# Editing a nanobody against a GNAT family acetyltransferase

The target was an acetyltransferase (GNAT) family protein from Dokdonia pacifica.

Target sequence, possibly one domain of the protein: MSEIVSIKENTSSYDMIYQHLKNVEGLYVPPLSTYVNLEDYSHKLSNKADTIEILFDNNLVGLAAYYNNDQYLYLSNISIEKEYLKRGYGTILINRLIEKSLLYKKKILLEVNKGNTKAIKFYKKHGFMVHKTIDDSYEMCLQ

Starting nanobody, numbered sequentially rather than by an antibody scheme: EVQLVESGGGLVQAGGSLRLSCVASGIDADSDYSAWYRQPPGNERDWVATIRYTRRGYADSVKGRFTVSRDNAKNTLYLQMNSLEPEDTATYYCWDLIDDIWGQGTLVTVSS

Predicted starting complex, target first:
Amino acid sequence: MSEIVSIKENTSSYDMIYQHLKNVEGLYVPPLSTYVNLEDYSHKLSNKADTIEILFDNNLVGLAAYYNNDQYLYLSNISIEKEYLKRGYGTILINRLIEKSLLYKKKILLEVNKGNTKAIKFYKKHGFMVHKTIDDSYEMCLQ
Amino acid sequence: EVQLVESGGGLVQAGGSLRLSCVASGIDADSDYSAWYRQPPGNERDWVATIRYTRRGYADSVKGRFTVSRDNAKNTLYLQMNSLEPEDTATYYCWDLIDDIWGQGTLVTVSS
């Protein structure tokens, strides 16, 4: 019996995205709800963003949400449910986004808090470089 | 479709102040991921300030003199420019990161 893990794109509803973000927001540095309203943020993602999704038994357990515009891909969110960490899912999500970047011939931009050294190391491992500083955060870019 | 309209530019003497506005309109319009750029006469467009939710960033040349802010109820981004110098003379543009759209610009002229 194979595991029921699937990788899909753009199949998650507002409710699935909201519930996932609510479950993981405390893992952000700083926690996501300290600087966004989760309902408004989840609505914006569901209405305007593209998503790469990891589903376990049809439950959303990993999410990369990004905006695709004329010049670049902007990664707004990449997150994994706590129980599913350390299984390589973060690498799967970022590699799928990099494949999109190569397909569309667009760079990827993201923002990460300077104190989130683990995420910064993860992005650098995948070729992202610091592009500019914005207050207490870095903007990182993959060309 | 989102549209951006800048206003508040004009002629001001060095040392003076101006407040620029950028009104975002359209379905799902907001100012959560916005920036100000400027294009001095005969030059390239330069970054001035960024707003991302509660976070703000500024170019070194404007730190301490310019302040970016927003009014979410009005979907309006502001740039308060104090202690203006002739080098601040430019057309100022607002920009939305999510949709990658620009306003038409508002001219600021700082006379000595």
């Amino acid at each position: 019996m194979s595991e029921i893990v699937s990788i899909k794109e753009n199949t998650s509803s507002y409710d699935m995205i909201y519930q996932h973000l609510k479950n993981v927001e405390g893992l952000y540095v700083p926690p996501l709800s300290t600087y966004v309203n989760l309902e408004d943020y989840s609505h914006k993602l569901s209405n305007k963003a593209d998503t790469i999704e990891i589903l376990f038994d049809n439950n959303l357990v990993g999410l990369a949400a990004y905006y695709n515009n004329d010049q670049y891909l902007y990664l707004s969110n990449i997150s994994i449910e706590k129980e599913y960490l350390k299984r390589g899912y973060g690498t799967i999500l970022i590699n799928r986004l990099i494949e999109k970047s190569l397909l569309y011939k667009k760079k990827i931009l993201l923002e990460v808090n300077k104190g989130n050294t683990k995420a910064i190391k993860f992005y650098k491992k995948h070729g992202f470089m610091v592009h500019k500083t914005i207050d207490d955060s870095y903007e990182m870019c993959l060309q | 479709e989102v549209q951006l309209v800048e206003s508040g530019g004009g002629l001001v003497q060095a040392g003076g102040s101006l407040r620029l506005s950028c009104v975002a309109s359209g379905i799902d319009a907001d100012s959560d991921y916005s920036a100000w750029y400027r294009q001095p006469p005969g030059n390239e467009r330069d970054w001035v300030a960024t707003i991302r939710y509660t976070r703000r960033g500024y170019a070194d040349s404007v730190k301490g003199r310019f302040t970016v802010s927003r009014d979410n109820a009005k979907n309006t981004l502001y740039l308060q420019m104090n202690s203006l110098e002739p080098e601040d003379t430019a057309t100022y543009y607002c920009w939305d990161l999510i949709d990658d759209i620009w306003g038409q610009g508002t001219l600021v002229t700082v006379s000595s």

All structures and binding changes were computed predictions, not laboratory measurements.

## Y33F + I98N

The takeaway for Y33F + I98N was that predicted binding deteriorated sharply. In the starting binder, Y33 in CDR1 lay against target Y74, and I98 in CDR3 against target Y67. The edits removed a hydroxyl from the first and made the second polar, and the variant could not be placed reliably. Either edit could have been responsible. The starting sequence remained the working design.

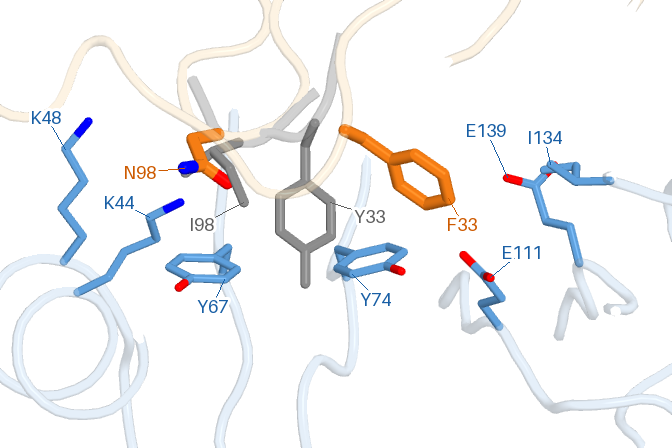
Y33F + I98N laid onto the earlier pose near target Y67 and Y74, with old side chains gray, new ones orange and target residues blue. These views use one predicted model apiece and draw its polar contacts as dashes; the text follows the consensus of the predictions, so the two can differ.

## T50S + R56I

The verdict on T50S + R56I was reduced predicted binding, and both edits were dropped. These CDR2 residues had only grazed the target, T50 at I134 and R56 at I134 and D135. Such light contacts did not explain why the variant's placement became uncertain.

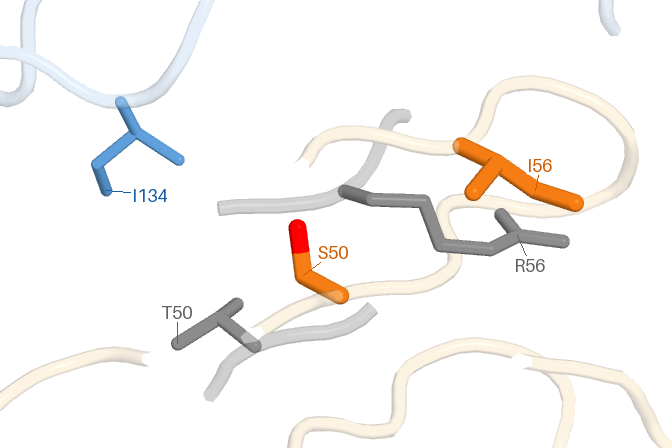
T50S + R56I beside target I134.

## L97F

Modelling suggested that L97F greatly hindered recognition of the target. Binder L97 in CDR3 had nestled against target Y72 and Y74 while its backbone hydrogen-bonded to N69 and Y72. Phenylalanine gave no dependable binding arrangement. Both side chains are hydrophobic, so the larger, rigid ring may simply have been the wrong shape. Leucine stayed.

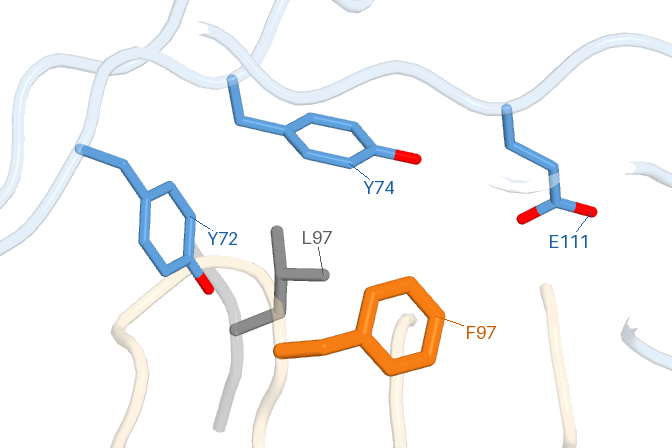
L97F among target Y72, Y74 and E111.

## R56K

For R56K, the predicted effect on binding was neutral. The CDR2 arginine had brushed target I134 and D135, and lysine still brushed D135. Keeping a flexible, positive side chain near that acidic residue probably made the exchange tolerable. The working design retained arginine.

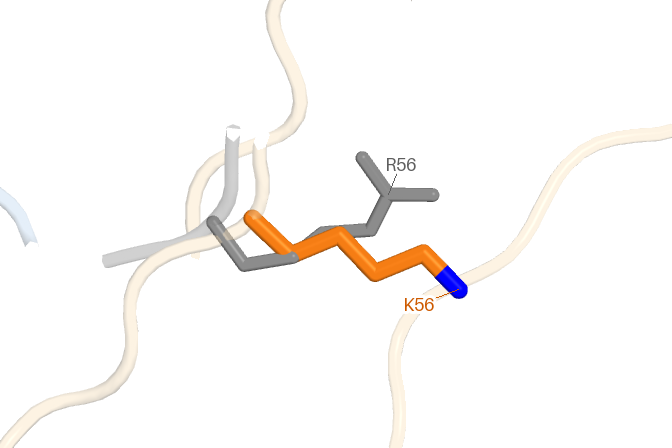
R56K, with no target residue close enough to be drawn.

## D30Q + Y53F

With D30Q + Y53F introduced, binding was predicted to improve, and the pair entered the working design. In CDR1, position 30 traded a salt bridge with target K44 for a backbone hydrogen bond to it. In CDR2, F53 kept the tyrosine's packing against target V36 and Y41 and added Y35, suggesting that a ring without a hydroxyl suited this largely hydrophobic patch.

Elsewhere, binder Y33 gained a hydrogen bond to target S76, while target D135 gained packing from binder R55 and a backbone-to-backbone hydrogen bond with binder R56. Neither edit was tested alone, so the credit could not be divided.

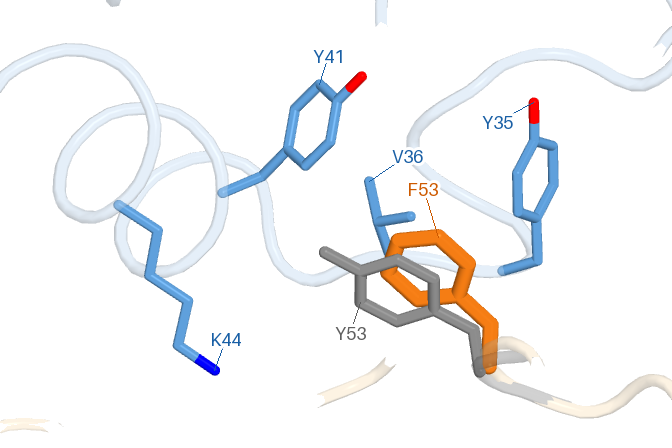
Y53F with target Y35, V36, Y41 and K44.

## Y33N

The Y33N variant had lower predicted affinity than the working design and was set aside. Binder Y33 had rested on target Y74 and hydrogen-bonded to S76, whereas asparagine, probably too short to reach, made no lasting contact. Binder R55, L97 and D99 also lost packing, so the change extended beyond CDR1.

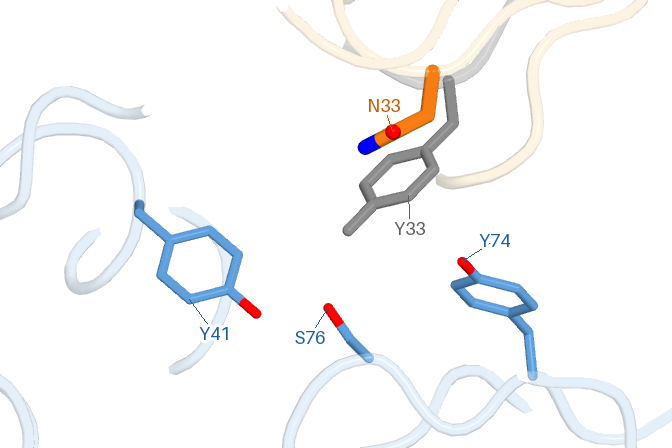
Y33N near target Y41, Y74 and S76.

## S31L + F53G

For S31L + F53G, the takeaway was a decline in modelled binding. In CDR1, leucine lost the serine's faint contact with target K44. In CDR2, glycine only skimmed target Y35, where phenylalanine had covered Y35, V36 and Y41. Binder Y33 and R52 lost hydrogen bonds too, and new CDR3 contacts evidently did not compensate. Removal of the ring was a plausible cause, though it was not isolated. Neither edit was kept.

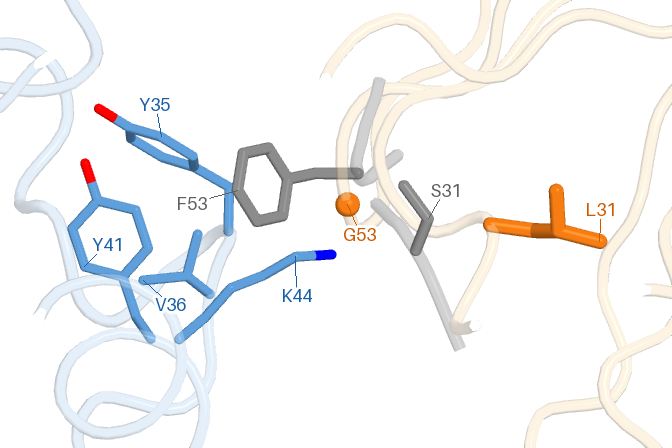
S31L + F53G with target Y35, V36, Y41 and K44.

## S31P + D32E

The verdict on S31P + D32E was improved predicted binding, and both CDR1 edits were carried forward. Proline, like serine, hardly met target K44. Position 32 gave up its salt bridge with K44 and hydrogen-bonded to target S76 instead. Glutamate's extra length may have allowed that reach, and proline may have stiffened the loop, but their effects were not separated.

Other contacts shifted as well. Binder Y33 moved its hydrogen bond from target S76 to E139, while binder R52 lost its salt bridge with E139 and bonded to the backbone of S76. Binder I98 gained packing against target K44.

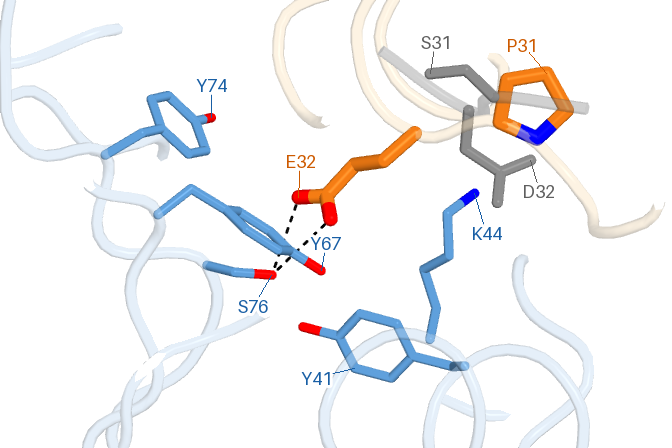
S31P + D32E near target Y41, K44, Y67, Y74 and S76.

## F53R + W95M

The model suggested that F53R + W95M severely hindered recognition, and the pair was discarded. Binder F53 had occupied the patch formed by target Y35, V36 and Y41, and W95 in CDR3 had leaned on target Y72. No credible complex emerged with both rings gone. A charge on the hydrophobic patch, a smaller surface against Y72, or both could have been to blame.

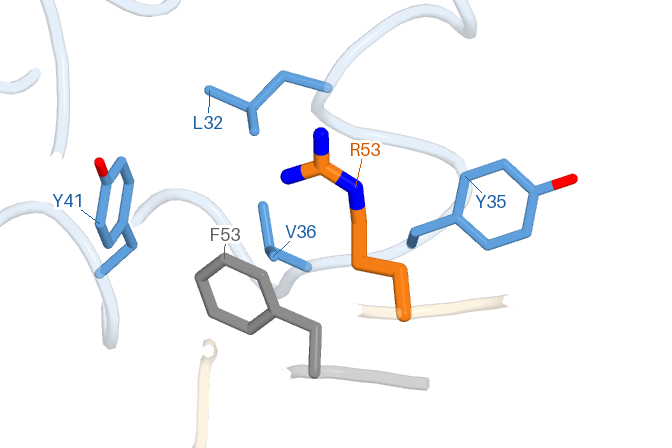
F53R beside target L32, Y35, V36 and Y41.

## F53Y + L97N

For F53Y + L97N, the binding prediction was strongly unfavorable, and the working design stood. The edits restored the hydroxyl at binder position 53 and put a polar amide where L97 had touched target Y67, Y72 and Y74. The variant's position on the target was unresolved. Because the starting design had accommodated Y53, suspicion fell more on L97N, although it was not tested alone.

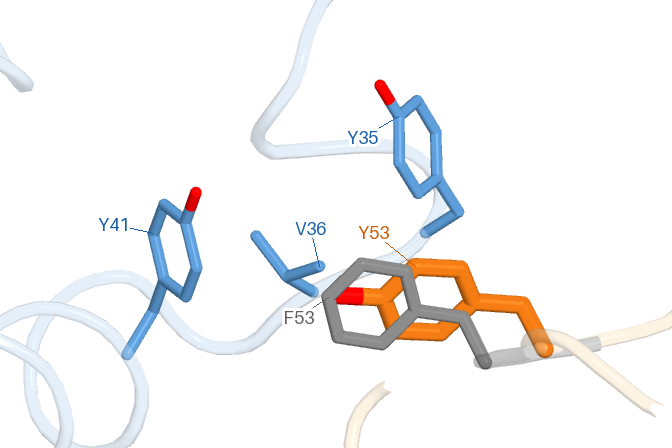
F53Y beside target Y35, V36 and Y41.

## D99S

When D99S was introduced, binding was predicted to weaken greatly. Binder D99 in CDR3 had formed a salt bridge with K48 on a target helix. Short, neutral serine cannot supply that charge pairing, and the model found no reliable placement. This single edit suggested that the salt bridge was an important anchor, and aspartate was retained.

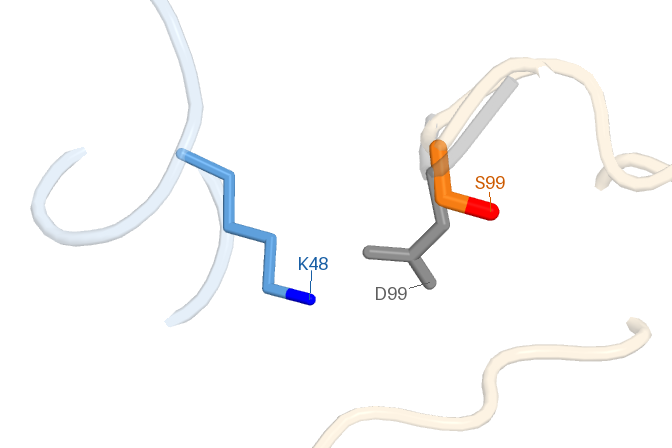
D99S laid onto the earlier pose beside target K48.

## R56H

Against the working design, the R56H variant had lower predicted affinity. Binder R56 had by now been holding target D135 through backbone hydrogen bonds, but histidine made only glancing contact. Binder E32, Y33 and R52 also lost hydrogen bonds, while the CDR3 backbone gained some. Given the earlier tolerance of lysine, a long, positive side chain may have helped seat CDR2 beside this acidic loop. Arginine stayed.

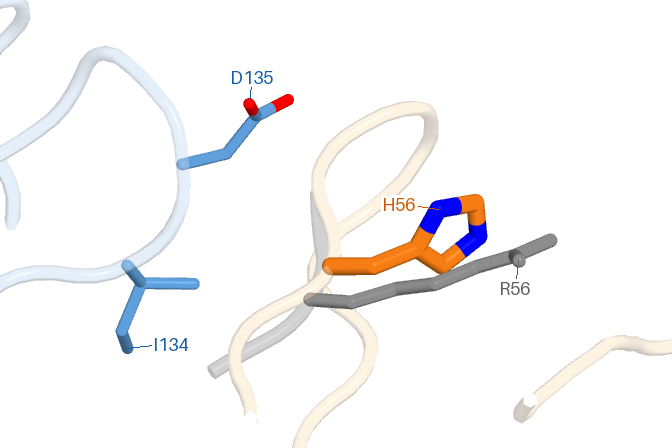
R56H near target I134 and D135.

## R52S + R56Y

The takeaway for R52S + R56Y was poorer predicted binding, so neither edit was adopted. Binder R52 in CDR2 had packed against target Y74 and E111, hydrogen-bonded to Y74 and the S76 backbone, and formed a salt bridge with E111. Serine offered only a hydrogen bond to E111, and binder R55 lost some packing. Y56 preserved the backbone bonds to target D135 and added packing there, which pointed to R52S as the likelier cause without proving it.

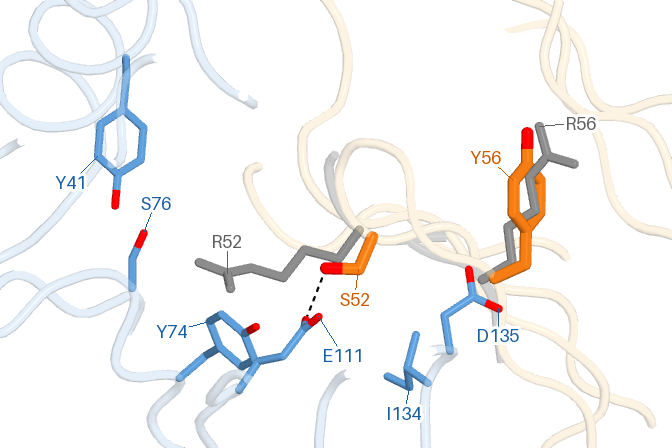
R52S + R56Y with target Y74, S76, E111 and D135.

## E32Q

The verdict on E32Q was a large reduction in predicted binding, and glutamate was kept. Glutamine lost the hydrogen bond to target S76 and lay only loosely near D40, Y41 and K44. Binder R52 also lost its bond to the S76 backbone, and binder F53 its packing against target Y35. Since the two side chains are almost the same size, the carboxylate's charge or hydrogen-bonding pattern appeared to matter beyond reach alone.

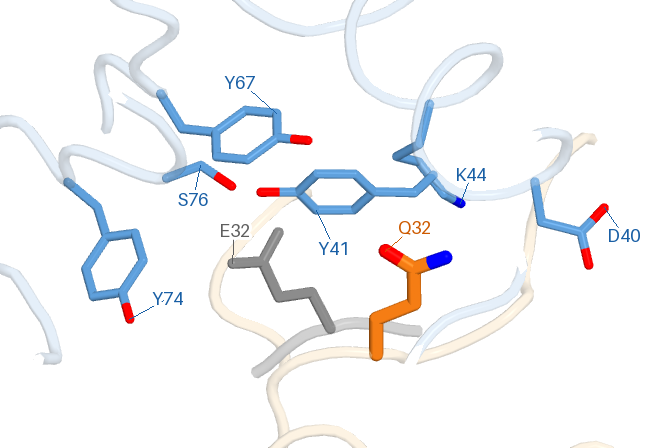
E32Q among target D40, Y41, K44 and S76.

## D100Y

Modelling indicated that D100Y markedly hindered recognition. Binder D100 in CDR3 had sat against target N69 and D70 and hydrogen-bonded to the D70 backbone, despite the closeness of the two negative charges. Tyrosine spread across target N69, D70, Q71 and Y72 but lost that bond. Binder W95 came off target Y72, and binder R55 and R56 lost contacts with target D135. Broader packing apparently could not replace a specific polar fit, and the edit was rejected.

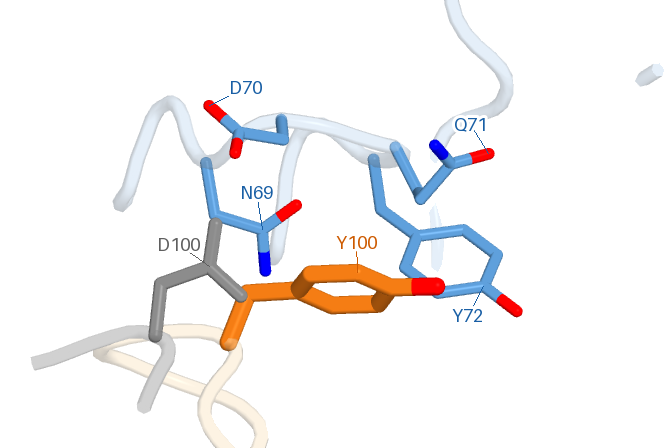
D100Y with target N69, D70, Q71 and Y72.

## R52N + F53L

For R52N + F53L, the computed binding verdict was very unfavorable. These adjacent CDR2 edits removed both the arginine that linked target Y74, S76 and E111 and the ring that covered target Y35, V36 and Y41. The variant had no trustworthy pose, leaving open whether lost charge, reach or aromatic surface mattered most. The working design was unchanged.

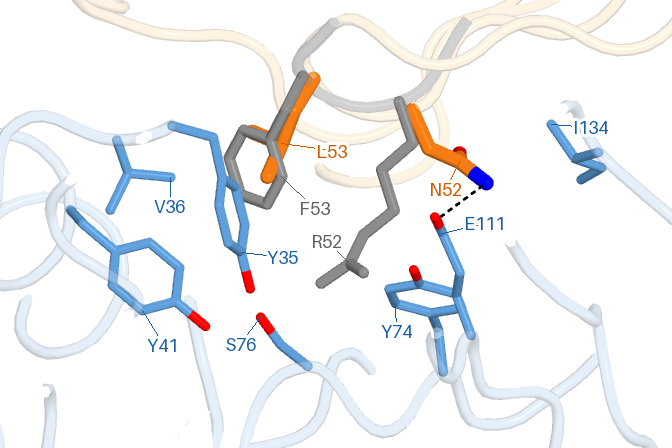
R52N + F53L near target Y35, V36, Y41, Y74, S76 and E111.

## D100H

With D100H in the binder, binding was expected to weaken substantially, and aspartate again stayed. Histidine removed the negative charge beside target D70, yet the complex could no longer be modelled with confidence. Together with D100Y, this suggested that the site preferred a small hydrogen-bond acceptor to a ring, even at the price of some repulsion.

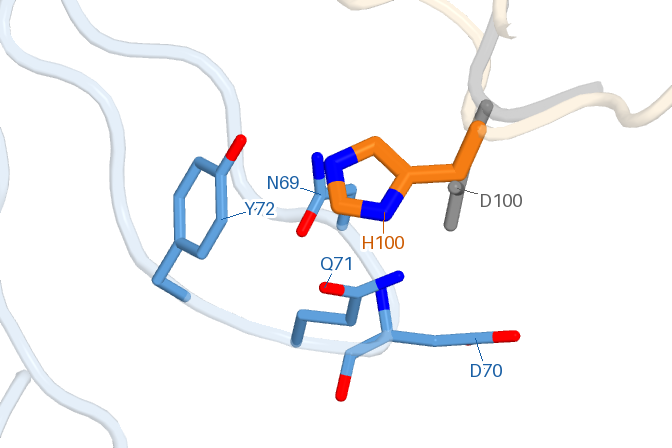
D100H laid onto the earlier pose near target N69, D70, Q71 and Y72.

## A29G

The A29G variant had higher predicted affinity and became the working design. Alanine in CDR1 had scarcely reached target K44, and glycine only grazed D40 and K44. The new bonds came from its neighbors: the backbone of binder D28 hydrogen-bonded to target K44, and that of binder Q30 to target D40. Glycine's flexibility may have let the loop settle against the helix, outweighing the packing lost between binder R55 and target E111 and between binder I98 and target K44.

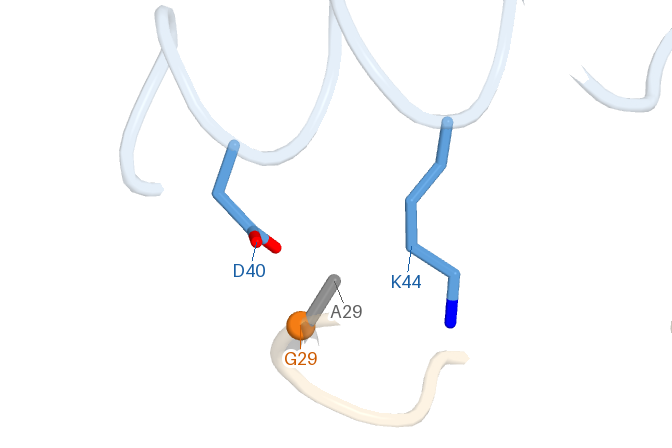
A29G beside target D40 and K44.

## A29G + D30Q + S31P + D32E + Y53F

The best design overall carried A29G + D30Q + S31P + D32E + Y53F. It was predicted to bind far better than the starting nanobody, and its interface was modelled with confidence.

Final sequence: EVQLVESGGGLVQAGGSLRLSCVASGIDGQPEYSAWYRQPPGNERDWVATIRFTRRGYADSVKGRFTVSRDNAKNTLYLQMNSLEPEDTATYYCWDLIDDIWGQGTLVTVSS

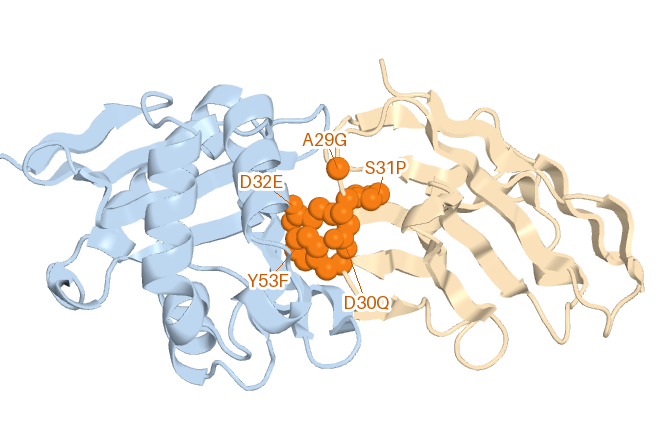
The whole final complex, with the target pale blue, the binder pale orange and side chains that differ from the start as orange spheres.

## What the target wanted from a binder

In CDR1, the predictions favored G29, Q30 and P31, in a loop whose backbone hydrogen-bonded to target D40 and K44. Of these, only glycine's benefit was shown alone. They also favored glutamate at binder position 32, reaching target S76, and tyrosine at 33, spanning target Y74 and E139. Amide replacements fared worse at both positions.

In CDR2, the favored arrangement placed phenylalanine at 53 on target Y35, V36 and Y41, with positive side chains facing the target's acidic residues. Binder R52 paired with target E111, and binder R55, which was never edited, with E111 and D136. Position 56 bonded to target D135 through its backbone and did best with arginine, although lysine was comparable in the starting design.

In CDR3, the predictions favored hydrophobic W95, L97 and I98 against target Y72, Y74 and Y67, respectively. These were followed by two aspartates, D99 for the salt bridge with target K48 and D100 for the hydrogen bond to the backbone of target D70.

The clearest changes to avoid were rings at binder positions 97 and 100 and loss of the carboxylate at 32 or 99, each of which sharply lowered predicted binding on its own. Shortening R52, removing the rings at 53 and 95, and making 97 or 98 polar also looked unfavorable, but that evidence came only from paired edits.